# Substitutions in an antibody Fv designed against a probable Fe(2+)-trafficking protein

The starting design is an antibody Fv modelled across loops and helices of the probable Fe(2+)-trafficking protein of Polaromonas sp. All structures and changes in binding described here come from computation, not experiment.

Target: MARMVKCIKLGREAEGLDFPPYPGPLGKRLWEEVSKEAWADWMKQQTMLVNENRLNLADARARQYLARQMEKHFFGDGADAVQGYVPPSA

Starting design: VH: QVQLVQSGAEVKKPGASVKVSCKASGYTFTDNEIHWVRQAPGQGLEWIGYIDPKRGRPYYNQKFKNRVTMTRDTSTSTAYMELSRLRSEDTAVYYCAREVYDEEDLVDIFDIWGQGTTLTVSS VL: DIQMTQSPSSLSASVGDRVTITCKASQSPPEAVFSTYNWYQQKPGKAPKLLIYAYSNLASGVPSRFSGSGSGTDFTLTISPVQAEDFATYYCQQDFGGLSTFGAGTKLELK

The two are predicted to dock like this:
């Protein structure tokens, strides 16, 4: 039995996520307001951001950058165009 | 001071059920998820699931999904885990743990654990 | 589906030694879901205690002789120098989205 949400990104009811996909309050909001379909679209964009910015997810700054992009994507103007993060020197 | 205090040891026969309690004090109970983790004798830690106490909504490890029920009572600040159709391999110490969110590092951690509840399942 | 392989399963050390415990996830969670890695210490008859969170951060009150590092699916706990009170079992944990998977543990025995 699928839980339905009024997806803020699609503008309609759709199947919601099974659990909060991200820690803390942002994860709970995503779980309440974002569908599996809209989340799948974000997952493609997050992969692009990680690869193009060479994000190291062990680095809190990289996680904070992705969190800001995710929040903008679902609740704001959209994700950055790969500007504004400088990876640590390899 | 923040505490999680669990109910006492249980002895059960195969096929029975057990309900373990976890009473929170020293913080606002509805602010933090409560996780359940078990440890069979001489074995490692096994995550069972959690409950969001504000919403009363659990999420279960698929291994246990058909046998576990997690609930809570906000008026007594108590979380509960019930495990049914017990088998001898369910013999373990059962812990509750509080999840806290670290905003700077964007991580959930288990910062406070209950003392554990020993469950013995034997004929 | 993620399995955490922790090695070694046990080791013996003298006070003053440097020891390293490793943990490897069988796969990364989907790249769209953050995962973090934590370490817990457990002494006999006691609940686990958080040592290291988010790869490398020391939990409150944890001595600086403990350190964590890692990237991707590989991460380590280092104790240097080992003290008598450090014999215990150590567990790594992968956490993503509130879901949790623990390693099988490493028992550190003091010579």
């Amino acid at each position: 039995m699928a839980r339905m949400v009024k997806c803020i990104k699609l503008g309609r009811e759709a199947e919601g996520l099974d659990f909060p996909p991200y820690p803390g309050p942002l994860g709970k909001r995503l779980w309440e307001e974002v569908s599996k379909e809209a989340w799948a679209d974000w997952m493609k964009q997050q992969t692009m951001l990680v690869n193009e910015n060479r994000l190291n997810l062990a680095d809190a700054r990289a996680r904070q950058y992705l969190a800001r992009q995710m929040e903008k994507h679902f609740f704001g103007d959209g994700a950055d165009a790969v500007q504004g993060y400088v990876p640590p020197s390899a | 001071q923040v505490q999680l205090v669990q109910s006492g040891a249980e002895v059960k026969k195969p096929g029975a059920s057990v309900k373990v309690s976890c009473k929170a004090s020293g913080y606002t109970f509805t602010d933090n998820e409560i996780h359940w983790v078990r440890q069979a004798p001489g074995q490692g830690l096994e995550w069972i699931g959690y409950i969001d106490p504000k919403r009363g909504r659990p999420y279960y490890n698929q291994k246990f999904k058909n046998r576990v029920t997690m609930t809570r009572d906000t008026s007594t600040s108590t979380a509960y885990m019930e495990l049914s159709r017990l088998r001898s391999e369910d013999t373990a110490v059962y812990y509750c743990a509080r999840e806290v969110y670290d905003e700077e590092d964007l991580v959930d951690i288990f910062d406070i654990w209950g003392q554990g509840t020993t469950l013995t399942v034997s004929s | 589906d993620i399995q955490m392989t922790q090695s070694p399963s046990s080791l013996s050390a003298s006070v003053g030694d440097r020891v390293t415990i490793t943990c490897k996830a069988s796969q990364s969670p989907p790249e769209a879901v953050f995962s973090t890695y934590n370490w817990y210490q457990q002494k006999p008859g006691k609940a686990p205690k958080l040592l290291i969170y988010a790869y490398s951060n020391l939990a409150s009150g944890v001595p600086s002789r403990f350190s964590g590092s890692g990237s991707g699916t590989d991460f380590t706990l280092t104790i240097s120098p080992v003290q008598a009170e450090d014999f215990a079992t150590y567990y790594c944990q992968q956490d993503f989205g509130g879901l949790s998977t623990f390693g099988a543990g490493t028992k550190l025995e003091l010579k």

Numbering is sequential along each chain; antibody residues are marked heavy or light, and unmarked residues are the target's. Heavy Y59, light F96 and light L99 gather around F19, heavy Y101 lies along P23, G24 and P25, and heavy E33 forms a salt bridge with K28. The heavy CDR3 loop also reaches the helix bearing R63 and Q64, while light F34 contacts Y22, R63 and L66. Each variant is built on the best design so far, its parent.

1. Heavy E103D shortens a residue without steady contacts, and heavy D105Q neutralizes one whose backbone hydrogen-bonds to R63. The variant is a better predicted binder and becomes the parent. Heavy Q105 adds a side-chain hydrogen bond to R63, plausibly through its longer reach, while heavy D103 remains unengaged.

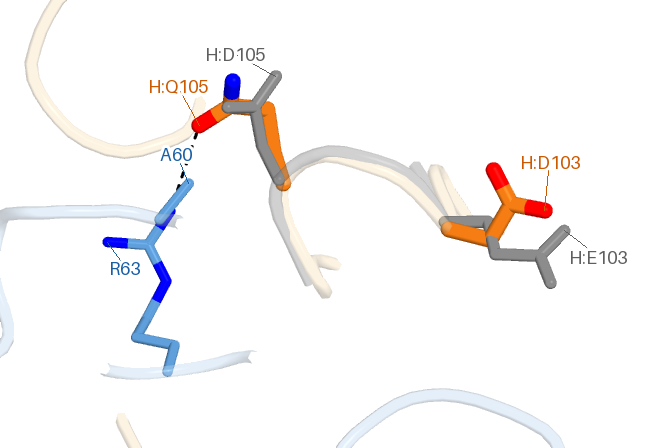
Heavy D105Q and E103D with A60 and R63; old side chains are gray, new ones orange and target residues blue. Here and below, any dashes link polar atoms that lie close in one sampled model; some don't hold up in repeat predictions, and the text doesn't count them.

2. Light Y55A removes a ring resting on A58, and light G97P replaces a glycine grazing F19 through Y22. The pair is predicted to strengthen binding and is kept. The A58 contact disappears, but the proline lies against F19 and P21, perhaps giving this nonpolar loop a more rigid partner.

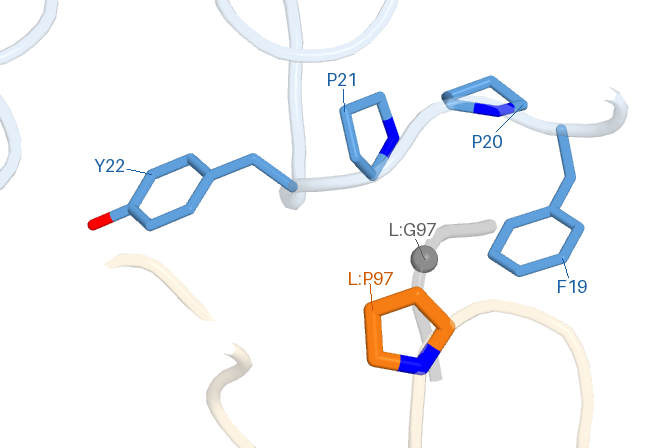
Light G97P with F19, P20, P21 and Y22.

3. Heavy Y101R replaces the ring along P23 to P25, and heavy Q105Y the amide bonded to R63. Predicted affinity is far lower. No reliable pose emerges, so any cause is conjectural, although arginine may suit the prolines poorly.

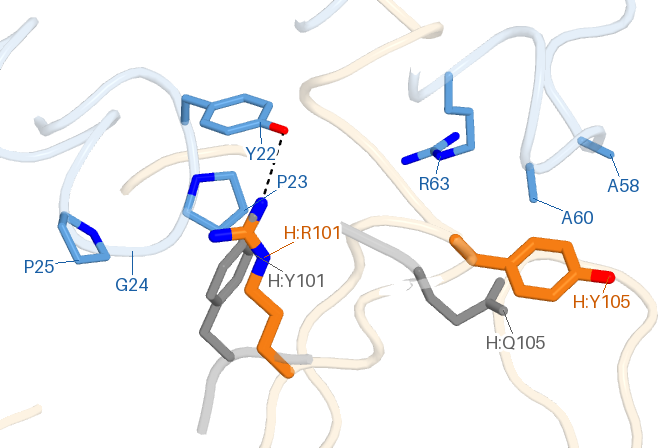
Heavy Y101R and Q105Y with P23, P25 and R63.

4. Heavy R55I and R57E replace arginines touching W31, the first also paired with E32; light A32V alters a contact with M43 and Q46. The set is predicted to be tolerated, without displacing the parent. Both heavy positions still touch W31, and light V32 meets F19. A new salt bridge from heavy D52 to K28 may offset the one lost.

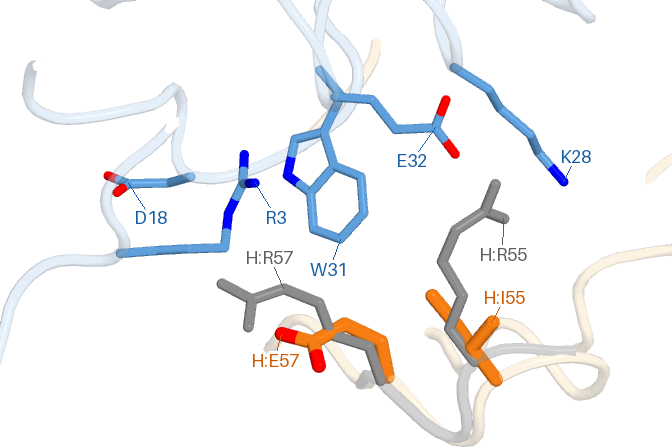
Heavy R55I and R57E with K28, W31 and E32.

5. Heavy L106Q changes a leucine against R63 and Q64, and light F34V a ring against Y22 and R63. Predicted affinity is essentially unchanged, and the parent stands. Both keep their partners and the glutamine hydrogen-bonds to Y22, suggesting that neither original side chain is essential.

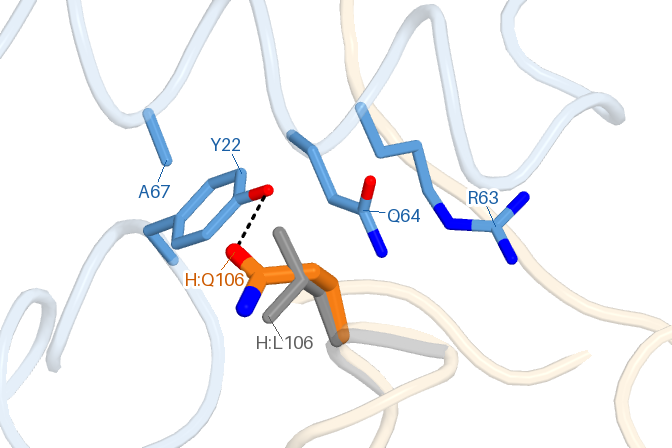
Heavy L106Q with Y22, R63 and Q64.

6. Heavy R57Y replaces the arginine on W31 near R3, and heavy Y101H the tyrosine along P23 to P25. The effect is computed to be neutral, and neither is retained. The new tyrosine hydrogen-bonds to the D18 backbone. Histidine covers the same three residues and bonds to the G24 backbone, so another flat ring apparently suffices.

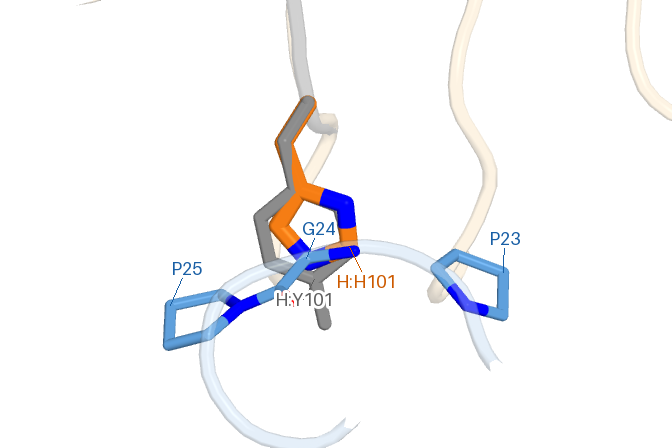
Heavy Y101H with P23, G24 and P25.

7. Heavy E33A removes the acid paired with K28, light F34Q replaces the ring on Y22 and R63, and light G98W enlarges a glycine skimming F19. Together they are predicted to weaken binding. Glutamine bonds to R63 and tryptophan meets F19 and P21, but these gains may not repay the lost salt bridge.

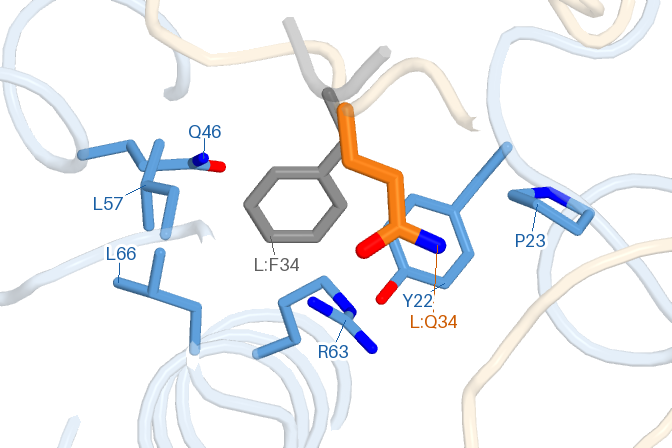
Light F34Q with Y22 and R63.

8. Heavy Y101T shrinks the residue along P23 to P25, and heavy L106V the one against R63 and Q64. The result is a poorer predicted binder. Valine keeps both partners, whereas threonine bonds to the G24 backbone but loses P25, making reduced proline coverage the likelier cause.

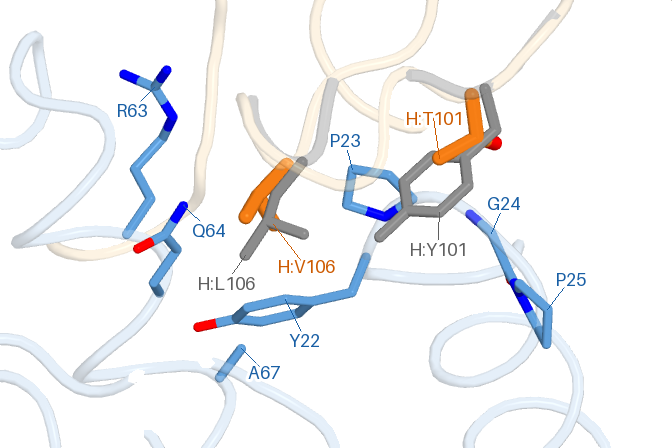
Heavy L106V and Y101T with P23, P25, R63 and Q64.

9. Heavy D52Q alters an acid just reaching K28, while heavy Y101L and D108S replace two residues contacting P23. The combination is predicted to be severely damaging. The complex cannot be placed reliably; disturbing both P23 contacts together is one possible reason.

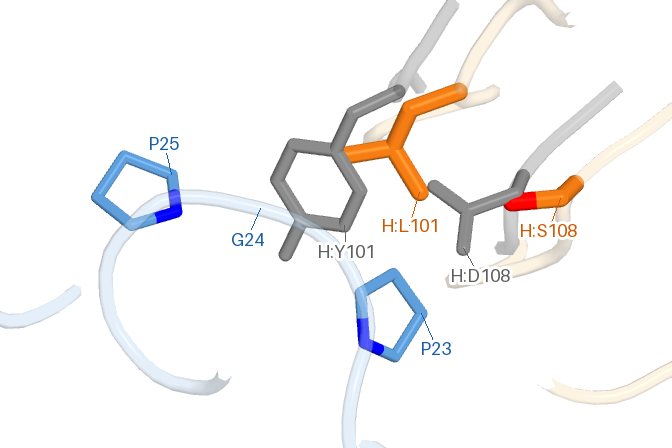
Heavy Y101L and D108S with P23, G24 and P25.

10. Heavy Y59M replaces a ring on D18 and F19, heavy Y101N the ring along P23 to P25, and heavy L106W the leucine against R63 and Q64. This is computed to be strongly unfavorable. The pose shifts, with tryptophan meeting Y22, Q64 and A67, asparagine keeping only G24, and methionine scarcely engaged. Lost aromatic packing and added bulk may both contribute.

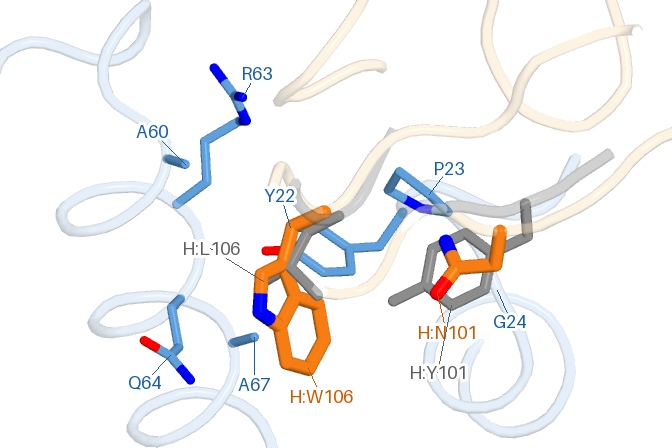
Heavy L106W and Y101N with Y22, G24, Q64 and A67.

11. Heavy D108F replaces the acid touching P23, and light A32Y the alanine contacting M43 and Q46. The variant is a far poorer predicted binder. Without a dependable pose, crowding by the two rings is only a guess.

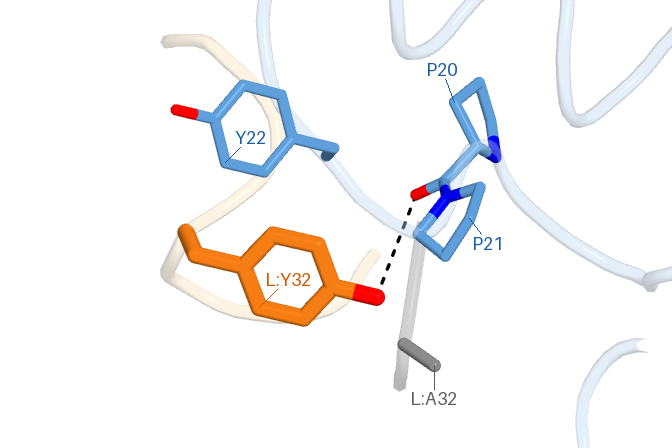
Light A32Y with P20, P21 and Y22, the old binder overlaid on the new pose.

12. Heavy P53T changes a residue lacking steady contacts, heavy L106V trims the leucine against R63 and Q64, and light A55Y restores tyrosine at a disengaged position. Predicted affinity is slightly higher, and all three carry forward. The tyrosine regains A58 and the valine adds Y22, either of which could help. This also supports attributing the loss in variant 8 to heavy Y101T.

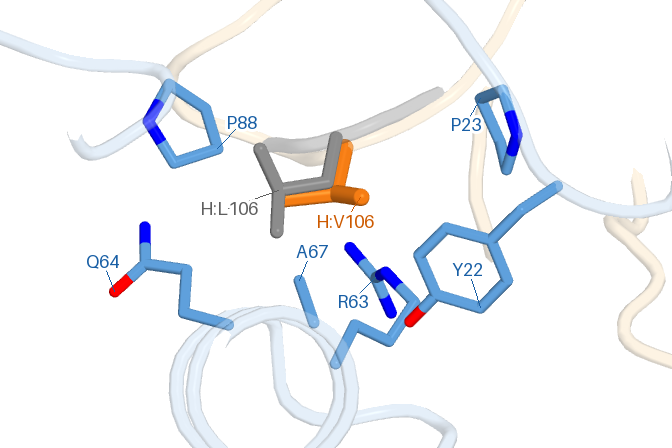
Heavy L106V with Y22, R63 and Q64.

13. Light V33F enlarges a residue on M43, and light F34N replaces the ring contacting Y22, P23 and R63. The exchange is predicted to be tolerated, leaving the parent in place. The new phenylalanine meets F19 and P21, possibly compensating for the lost M43 and R63 contacts.

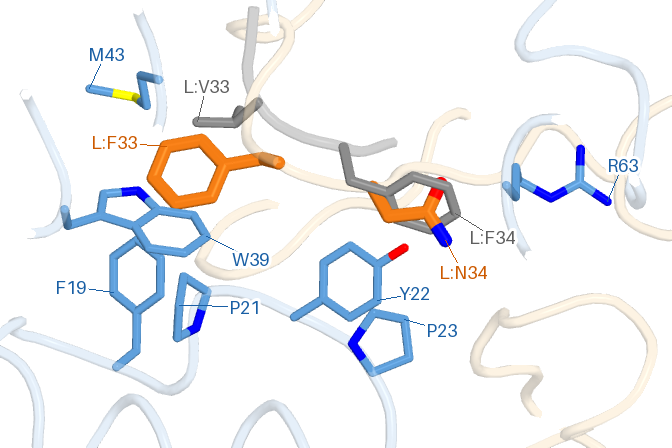
Light F34N and V33F with F19, P21, Y22 and P23.

14. Heavy R57H replaces an arginine on W31, light E31M a residue brushing M43, and light A54W one grazing A58 and R63. Predicted affinity is lower. Histidine keeps W31, methionine reaches T47 and V50, and tryptophan bonds to the backbone of L57 and A58. Light F34 loses P23 and light P97 loses F19, but the contacts offer no clear explanation.

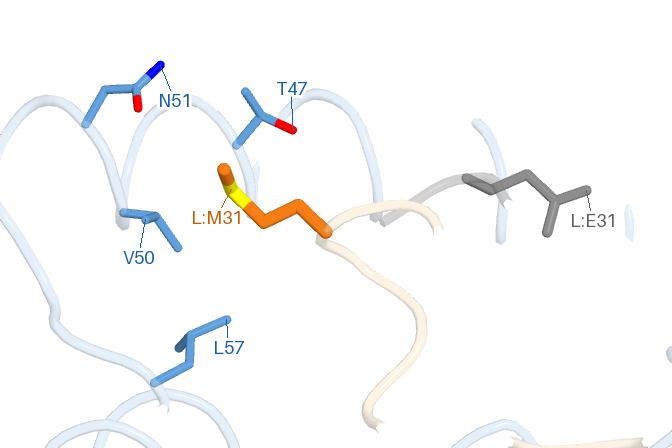
Light E31M with T47 and V50, the old binder overlaid on the new pose.

15. Heavy E33D shortens the acid paired with K28, while light V33F and F34N again replace the valine on M43 and the ring on Y22, P23 and R63. The set is predicted to be advantageous and becomes the parent. The salt bridge persists, light F33 now settles on T47, V50 and L57, and light N34 makes only glancing contacts. Heavy E33D alone distinguishes this from variant 13; the shorter bridge may position the Fv so that the ring reaches this largely nonpolar patch.

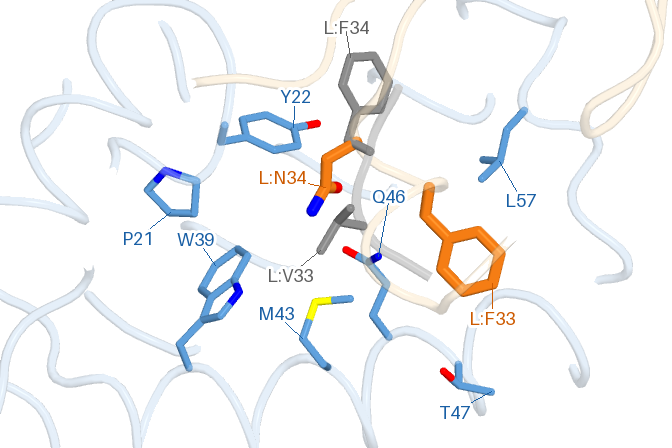
Light F34N and V33F with Y22, M43, T47 and L57.

16. Heavy R55S removes an arginine paired with E32 near K28, and light F33P the ring on T47, V50 and L57. The variant is probably a poorer predicted binder. Serine finds no steady partner and proline touches M43 and Q46 instead, so losing either the bridge or the patch could matter.

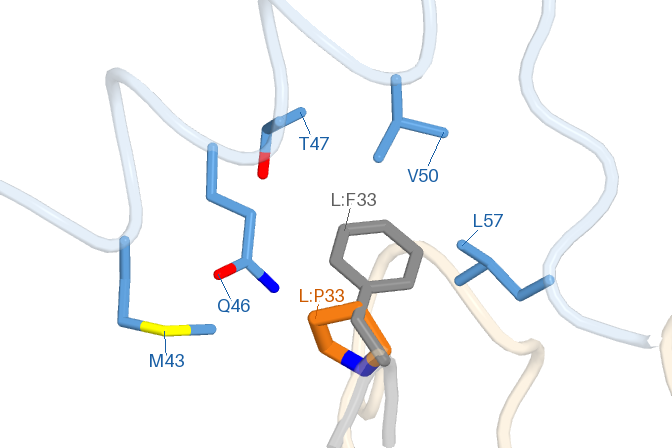
Light F33P with M43, Q46, T47, V50 and L57.

17. Heavy Y50E replaces a ring skimming P20, heavy Y59W one on F19, P20 and W31, and heavy Q105E the amide bonded to R63. Predicted affinity hardly moves, and the parent remains. Tryptophan adds K28 and heavy E105 forms a salt bridge with R63, but heavy E50 is unengaged and light F33 leaves its patch, perhaps cancelling the gains.

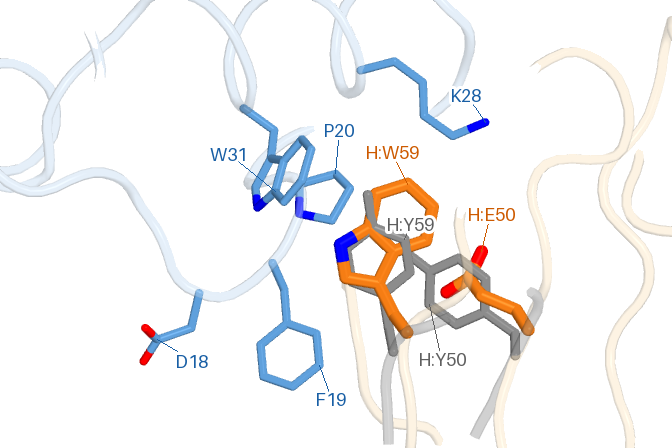
Heavy Y59W and Y50E with F19, P20, K28 and W31.

18. Heavy Y59R replaces the ring on F19, P20 and W31, and light E31F the acid brushing M43. The pair is computed to be slightly unfavorable. Phenylalanine remains peripheral. Arginine bonds to the D18 backbone but loses P20 and W31 and approaches R3, which may repel it.

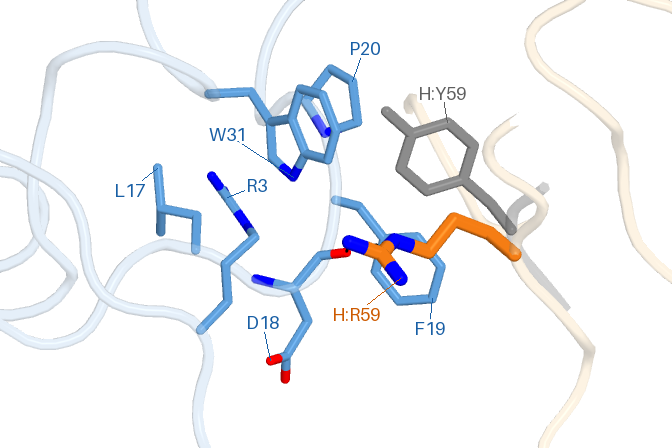
Heavy Y59R with R3, D18, F19, P20 and W31.

Variant 15 is the best design overall, a far better predicted binder than the start, with a confidently modelled interface. It carries heavy E33D, P53T, E103D, D105Q and L106V, and light V33F, F34N and G97P.

Final design: VH: QVQLVQSGAEVKKPGASVKVSCKASGYTFTDNDIHWVRQAPGQGLEWIGYIDTKRGRPYYNQKFKNRVTMTRDTSTSTAYMELSRLRSEDTAVYYCAREVYDDEQVVDIFDIWGQGTTLTVSS VL: DIQMTQSPSSLSASVGDRVTITCKASQSPPEAFNSTYNWYQQKPGKAPKLLIYAYSNLASGVPSRFSGSGSGTDFTLTISPVQAEDFATYYCQQDFPGLSTFGAGTKLELK

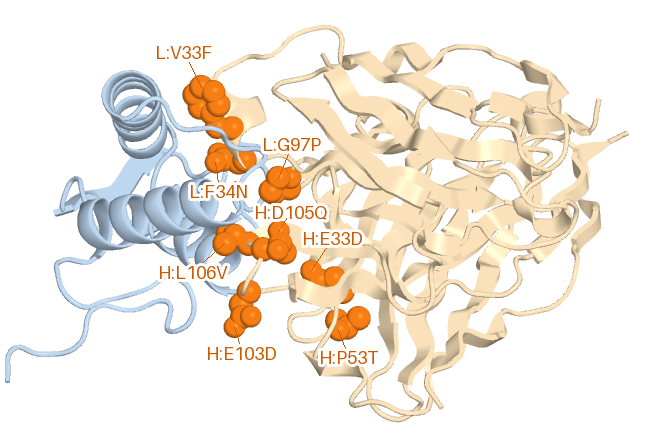
The final complex, with the target pale blue, the binder pale orange and side chains that differ from the start as orange spheres.

Against this target, the predictions favor rings along the proline-rich stretch from F19 to P25: tyrosine or histidine at heavy 101, tyrosine or tryptophan at heavy 59, and proline at light 97. They favor acids facing K28, especially aspartate at heavy 33 combined with a phenylalanine at light 33 that reaches T47, V50 and L57. Around R63, glutamine or glutamate suits heavy 105, and a medium-sized residue such as valine suits heavy 106.

Because the substitutions come in groups, most individual preferences remain inferences. With that caution, the predictions argue against non-aromatic residues at heavy 101, removing the acids at heavy 33, 52 or 108, placing arginine at heavy 59, and adding large rings at heavy 106 or light 32.